Biochemist: The site on 5-formyltetrahydrofolate cyclo-ligase from Bacteroidales sets nonpolar helix residues beside loops bearing both positive and negative charges. How does a binder cover the greasy part while repaying polar groups for the water they lose?

The target sequence is MEQHPLFIAAKTVLLYYSLGDEVQTHDFIEKWYRQKDILLPVVKGDILELRRYTGPQNLQTGEAYHIEEPTGEAFTDYTQIDFAIIPGVSFDKNGNRLGRGKGYYDRLLPQLHSYNVGICFDFQVSDEIPTESFDKPMHEVWTEKGKISLYQ

The starting 90-residue minibinder is SQQIVDDALDFARRLYERLRGNRDARRLVEAVEAARAAAGDPGRQRERLGEAFEAYRDLRENITPEDLAELKRRLVFRLAEFLQEIEDAQ

A model of the two together, with the target as the first chain:
Amino acid sequence: MEQHPLFIAAKTVLLYYSLGDEVQTHDFIEKWYRQKDILLPVVKGDILELRRYTGPQNLQTGEAYHIEEPTGEAFTDYTQIDFAIIPGVSFDKNGNRLGRGKGYYDRLLPQLHSYNVGICFDFQVSDEIPTESFDKPMHEVWTEKGKISLYQ
Amino acid sequence: SQQIVDDALDFARRLYERLRGNRDARRLVEAVEAARAAAGDPGRQRERLGEAFEAYRDLRENITPEDLAELKRRLVFRLAEFLQEIEDAQ
């Protein structure tokens, strides 16, 4: 992932702070936050608010899911987000994403102008995921075994 | 496909004309032209696309958010797709 030409070119990157059942991101975040502007999502009501990660002392435990979350002001300049790594329960070979059912990324993704890479474990890759007309597929899907060849 | 590179080049040239005098926009046009000219040589195409991404990284610092969004959509993401096609064909 870090050798991806669009990650290398990116100034501002959206990541996620992985749960135990997700592809792990903690070491990746720690490696890059001094060289990139790294944003992490924070649940605020029905939406994800994006906040900059500035180091481990920036984190505190959120109420939901016992997830550590960065503190500070919301980042709202979404056109500046260049590259995004997006978690999901499943992805298919058209780049479609199945979330956890709360709609957080479904509401965030249409606002992004980033190159969006879905990441899941290989066993989470599905043959077909139902979509709606407003769904925005991922540009690429990766697993621990590498990039998945998409039909696009 | 060759159409991806042709479309990216057309966009890069129009952007350069709008940003006349911009060194990084000129570098972007030249890199995409070189990638187009290297059709049939995937190694050379990869090298020239790398130069295009470097020019993009420098250019993005000095353009409007609206131009940046179009530059990403019309050129940068399309060239990344083309690079994938080259790598998949190998």
């Amino acid at each position: 992932m870090e050798q991806h030409p669009l990650f290398i070119a990116a100034k501002t990157v959206l990541l996620y702070y992985s749960l135990g059942d997700e592809v792990q991101t903690h070491d990746f975040i720690e490696k890059w936050y001094r060289q990139k502007d790294i944003l992490l999502p924070v649940v605020k009501g029905d939406i994800l608010e994006l906040r900059r990660y500035t180091g481990p002392q920036n984190l505190q435990t959120g109420e939901a899911y016992h997830i550590e979350e960065p503190t500070g002001e919301a980042f709202t300049d979404y056109t500046q987000i260049d590259f995004a790594i997006i978690p999901g329960v499943s992805f298919d070979k058209n780049g479609n994403r199945l979330g956890r059912g709360k709609g957080y990324y479904d509401r965030l993704l249409p606002q992004l102008h980033s190159y969006n890479v879905g990441i899941c474990f290989d066993f989470q890759v599905s043959d077909e995921i139902p979509t709606e007309s407003f769904d925005k597929p991922m540009h690429e899907v990766w697993t621990e075994k590498g990039k998945i060849s998409l039909y696009q | 496909s060759q159409q991806i590179v042709d479309d990216a080049l057309d966009f890069a040239r129009r952007l350069y004309e709008r940003l006349r005098g911009n060194r990084d926009a000129r570098r972007l046009v030249e890199a995409v032209e070189a990638a187009r000219a290297a059709a049939g040589d995937p190694g050379r195409q990869r090298e020239r696309l790398g130069e295009a991404f470097e020019a993009y990284r420098d250019l993005r610092e000095n353009i409007t958010p609206e131009d940046l969004a179009e530059l990403k959509r019309r050129l940068v993401f399309r060239l990344a797709e083309f690079l994938q096609e080259i790598e998949d064909a190998q």

Structural biologist: Its third and fourth helices face that site. Every structure and binding effect here is a computer prediction, not a measurement.

Biochemist: What does the first step, E61D/A69I, do?

Structural biologist: It scores above the start and becomes the working design. Binder Asp61 keeps the glutamate's salt bridge to target Lys11. Ile69 rests against target His113, as alanine did, and also reaches Thr79. Binder Arg57 and Arg60 gain hydrogen bonds to the target too. The larger nonpolar side chain may help, but neither substitution is tested alone.

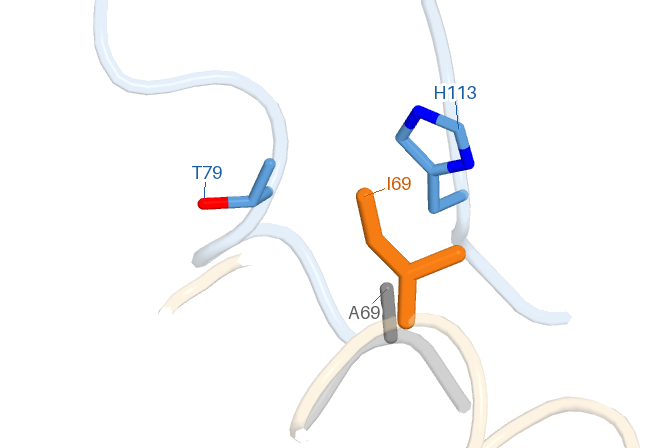
A69I is shown beside target Thr79 and His113, with the old side chain gray, the new one orange and target residues blue. Each close-up shows one of several predicted models, with close polar atoms joined by dashes; the description keeps to bonds found in a majority of the models.

Biochemist: What about R60L?

Structural biologist: It is predicted to bind far worse and is dropped. Binder Arg60 forms a salt bridge with target Asp82 and hydrogen bonds to the side chain and backbone of Gln80. Leucine's side chain can do neither, which may explain why the variant has no reliable placement on the target.

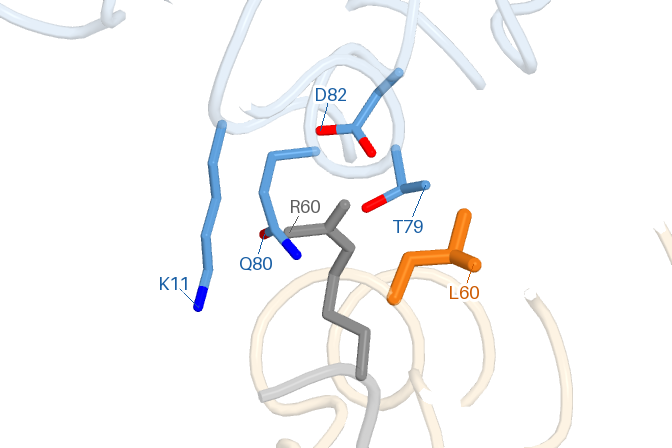
R60L is laid onto the earlier design's pose near target Lys11, Thr79, Gln80 and Asp82.

Biochemist: And R57W/K72Q?

Structural biologist: That pair scores far below the working design, which stays. Binder Arg57 hydrogen bonds to the backbone of target Ala9, while binder Lys72 bonds to the target backbone at Thr79 and Ile81 and pairs with Asp82. Added bulk or lost charge could be responsible, but the variant's pose is too uncertain to say.

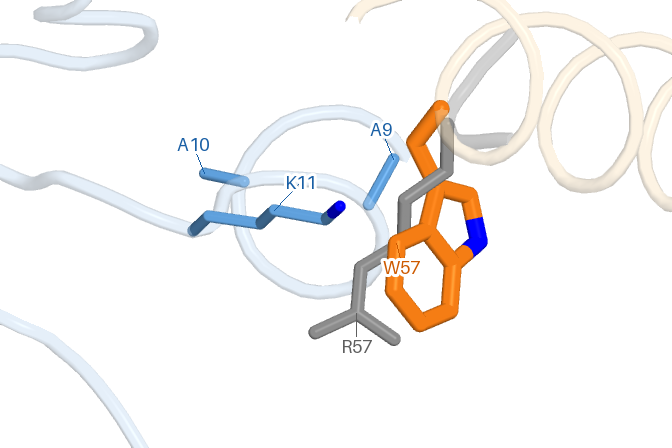
R57W is superimposed on the earlier pose beside target Ala9, Ala10 and Lys11.

Biochemist: How does A80G fare?

Structural biologist: It comes out ahead in the prediction and is kept. Binder Ala80 sits against target Leu6, whereas glycine only grazes Pro5 and Leu6. Elsewhere, binder Glu81 gains a hydrogen bond to target Tyr115, Phe53 shifts from target Pro5 to Ala9, and Lys72 loses its salt bridge. Removing the methyl group may let the helix settle differently, though the local contacts alone don't explain the gain.

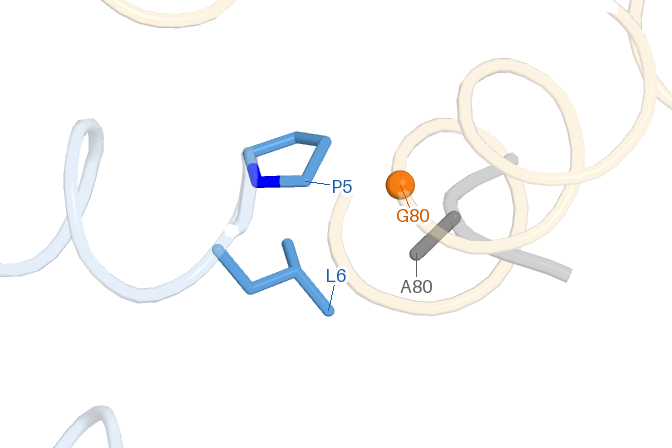
A80G is shown with target Pro5 and Leu6.

Biochemist: What happens with Y56R/V76W/G80S?

Structural biologist: It is predicted to weaken binding greatly, so we leave it. Binder Tyr56 hydrogen bonds to target Asp82, and binder Val76 and Gly80 just brush target Leu6. The variant has no dependable pose. Larger side chains may crowd the target helix, or losing the tyrosine may be the problem.

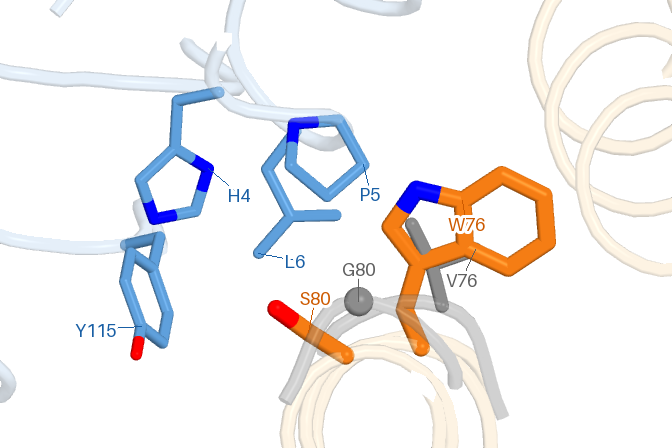
G80S and V76W are shown near target His4, Pro5, Leu6 and Tyr115.

Biochemist: And K72R/F77W?

Structural biologist: This is predicted to bind better and becomes the working design. Binder Arg72 retains lysine's hydrogen bonds to the target backbone at Thr79, Ile81 and His113, adds Gln80, and restores the salt bridge to Asp82. Binder Trp77 covers target Ser114 and Tyr115, as phenylalanine did, and regains Leu6 and His139. Arginine's broad array of donors suits exposed carbonyls, and the larger ring can span more surface, so either could contribute.

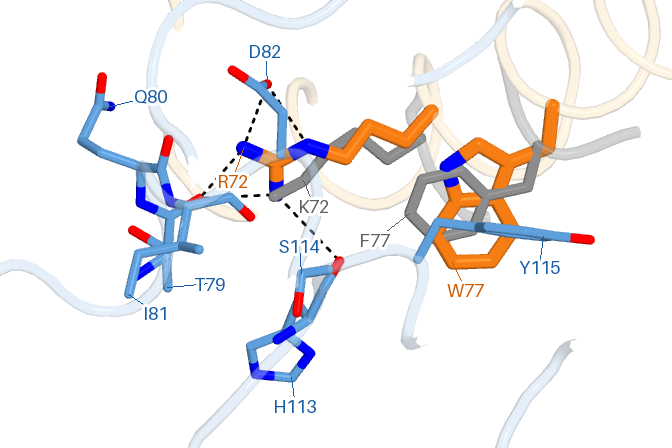
K72R and F77W are shown among target Thr79, Gln80, Ile81, Asp82, His113, Ser114 and Tyr115.

Biochemist: What does G50A/I69K change?

Structural biologist: It scores about level with the working design and isn't adopted. Neither glycine nor alanine at binder position 50 makes a lasting target contact. Lys69 only skims target His113, where isoleucine was packed, while binder Gln84 picks up target Pro5. These small changes may offset each other.

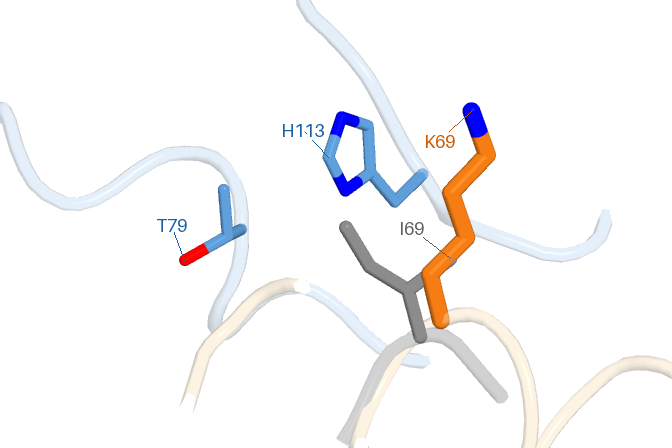
I69K is shown beside target Thr79 and His113.

Biochemist: What about R57K?

Structural biologist: It comes out far behind in the prediction and is set aside. Binder Arg57 lies along target Ala9, Ala10 and Lys11, hydrogen bonding to the backbone of Ile8 and Ala9. Lysine keeps the charge, yet gives no trustworthy pose. In this design, arginine's reach and hydrogen bonding seem to matter.

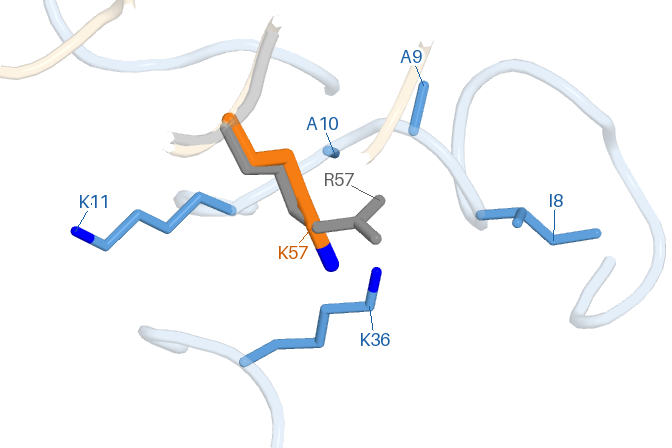
R57K is laid onto the earlier pose near target Ile8, Ala9, Ala10, Lys11 and Lys36.

Biochemist: How does R60E/W77I do?

Structural biologist: It is predicted to bind much worse and is discarded. Binder Arg60 pairs with target Asp82 and hydrogen bonds to Thr12 and Gln80, so glutamate would put like charges together. Isoleucine would also cover less of the patch under binder Trp77. Both are inferences, since the variant cannot be placed reliably.

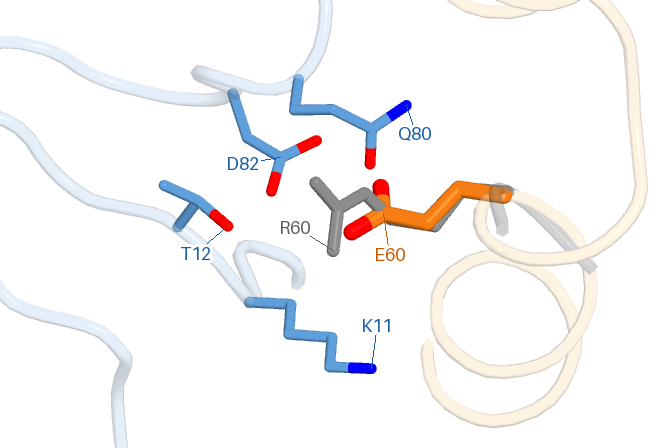
R60E is overlaid on the earlier pose with target Lys11, Thr12, Gln80 and Asp82.

Biochemist: And Y56L/R60K?

Structural biologist: That step scores far below the working design, so neither substitution stays. Binder Tyr56 and Arg60 both engage target Asp82, and no convincing complex emerges without them. Leucine lacks the hydroxyl, and lysine may not reproduce arginine's network, but their effects can't be separated.

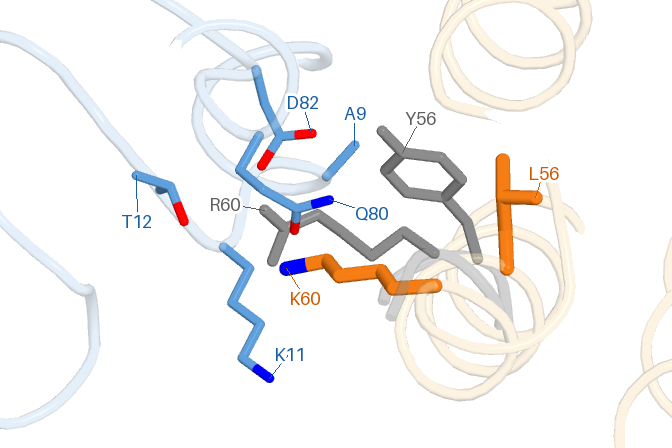
R60K and Y56L are laid onto the earlier pose near target Ala9, Lys11, Thr12, Gln80 and Asp82.

Biochemist: What comes of F53L/R57K/E81R?

Structural biologist: It is predicted to strengthen binding, and all three are carried forward. Binder Leu53 touches target Pro5 as well as Ala9, which phenylalanine already reached. Binder Arg81 hydrogen bonds to target Tyr115, where glutamate no longer had a stable contact. Binder Lys57 gives up arginine's bonds to the target backbone but stays against Ala9, and its own backbone bonds to target Lys11. Binder Trp77 and Gln84 also gain target His113 and His4, respectively. Since R57K alone scores so poorly, its companions probably compensate for it or change what that position needs.

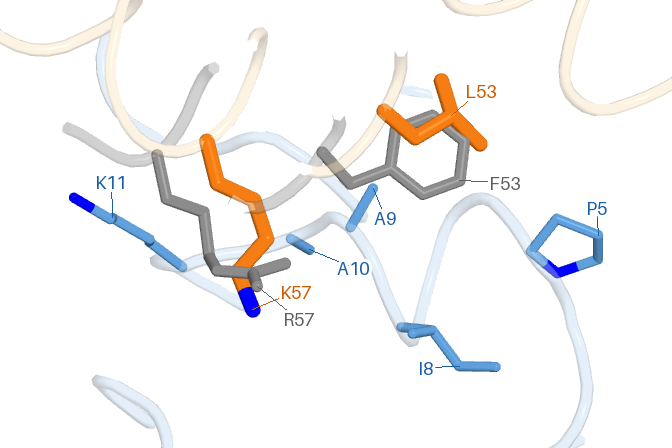
R57K and F53L are shown with target Pro5, Ile8, Ala9, Ala10 and Lys11.

Biochemist: What about R72K/R81K?

Structural biologist: The pair comes out behind in the prediction, so both arginines stay. Binder Lys72 still bonds to the target backbone but lacks the salt bridge to Asp82. Binder Lys81 scarcely reaches target Tyr115, losing the hydrogen bond. With charge unchanged, side-chain length and shape are the likely difference.

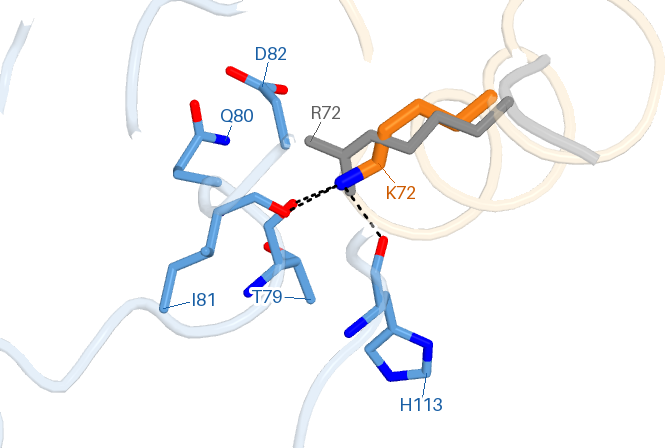
R72K is shown among target Thr79, Gln80, Ile81, Asp82 and His113.

Biochemist: And R60L/R81V?

Structural biologist: It is predicted to weaken binding sharply and is not kept. These nonpolar side chains cannot replace binder Arg60's bonds to target Gln80 and Asp82, or Arg81's to target Tyr115, and the pose becomes uncertain. The earlier R60L result suggests that substitution could be enough to explain it.

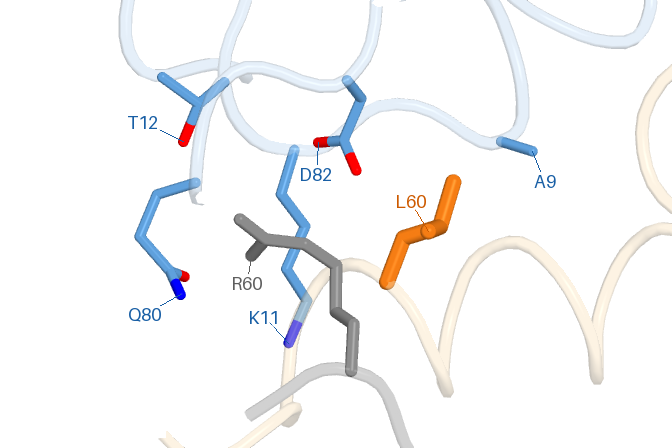
R60L is superimposed on the earlier pose near target Ala9, Lys11, Thr12, Gln80 and Asp82.

Biochemist: How does L53F/K57I/R72A fare?

Structural biologist: It scores far below the working design, which is unchanged. Alanine cannot make binder Arg72's bonds to the target backbone and Asp82. The other substitutions could disturb packing around target Pro5 and Ala9. With no credible pose and three changes together, the cause stays open.

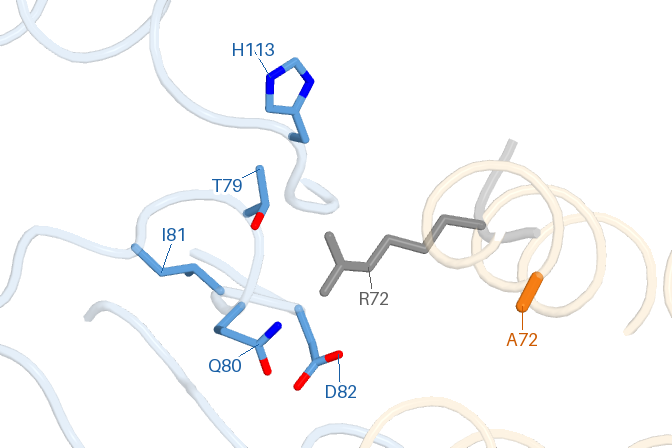
R72A is laid onto the earlier pose with target Thr79, Gln80, Ile81, Asp82 and His113.

Biochemist: What does D58N do?

Structural biologist: It is predicted to bind about equally, and aspartate is retained. Binder Asp58 only grazes target Lys11, and asparagine has no persistent contact, so this charge appears to matter little.

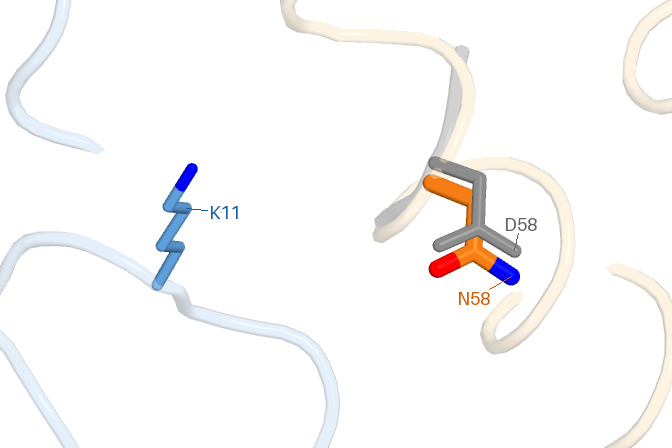
D58N is shown near target Lys11.

Biochemist: Which design is best overall?

Structural biologist: The one carrying F53L/R57K/E61D/A69I/K72R/F77W/A80G/E81R. It is predicted to bind far better than the start, with a confidently modelled interface.

Its sequence is SQQIVDDALDFARRLYERLRGNRDARRLVEAVEAARAAAGDPGRQRERLGEALEAYKDLRDNITPEDLIELRRRLVWRLGRFLQEIEDAQ

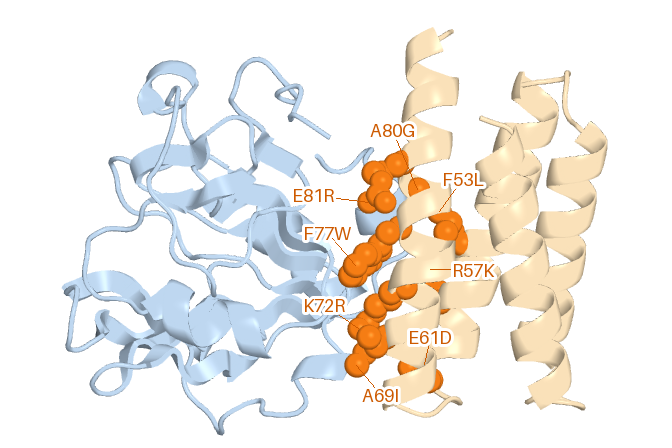
The final complex shows the target in pale blue and the binder in pale orange, with side chains that differ from the start as orange spheres.

Biochemist: So what does this target want from a binder?

Structural biologist: The predictions favor hydrogen bond donors around target Asp82 and the nearby backbone, supplied by binder Tyr56, Arg60 and Arg72. They also favor an acid at binder position 61 for target Lys11, and a long donor at 81 for target Tyr115. For packing, they favor binder Leu53 against target Pro5 and Ala9, Ile69 against target His113, and a broad aromatic at 77 across target Leu6, Tyr115 and His139. Most of these preferences come from combined substitutions, though glycine at binder position 80 is favored on its own.

They argue against replacing binder Arg60 or shortening Arg72, and more tentatively against bulk at 76 and 80. At binder position 57 they favor a long, positive side chain, with lysine succeeding only alongside Leu53 and Arg81, so avoid treating lysine and arginine as interchangeable.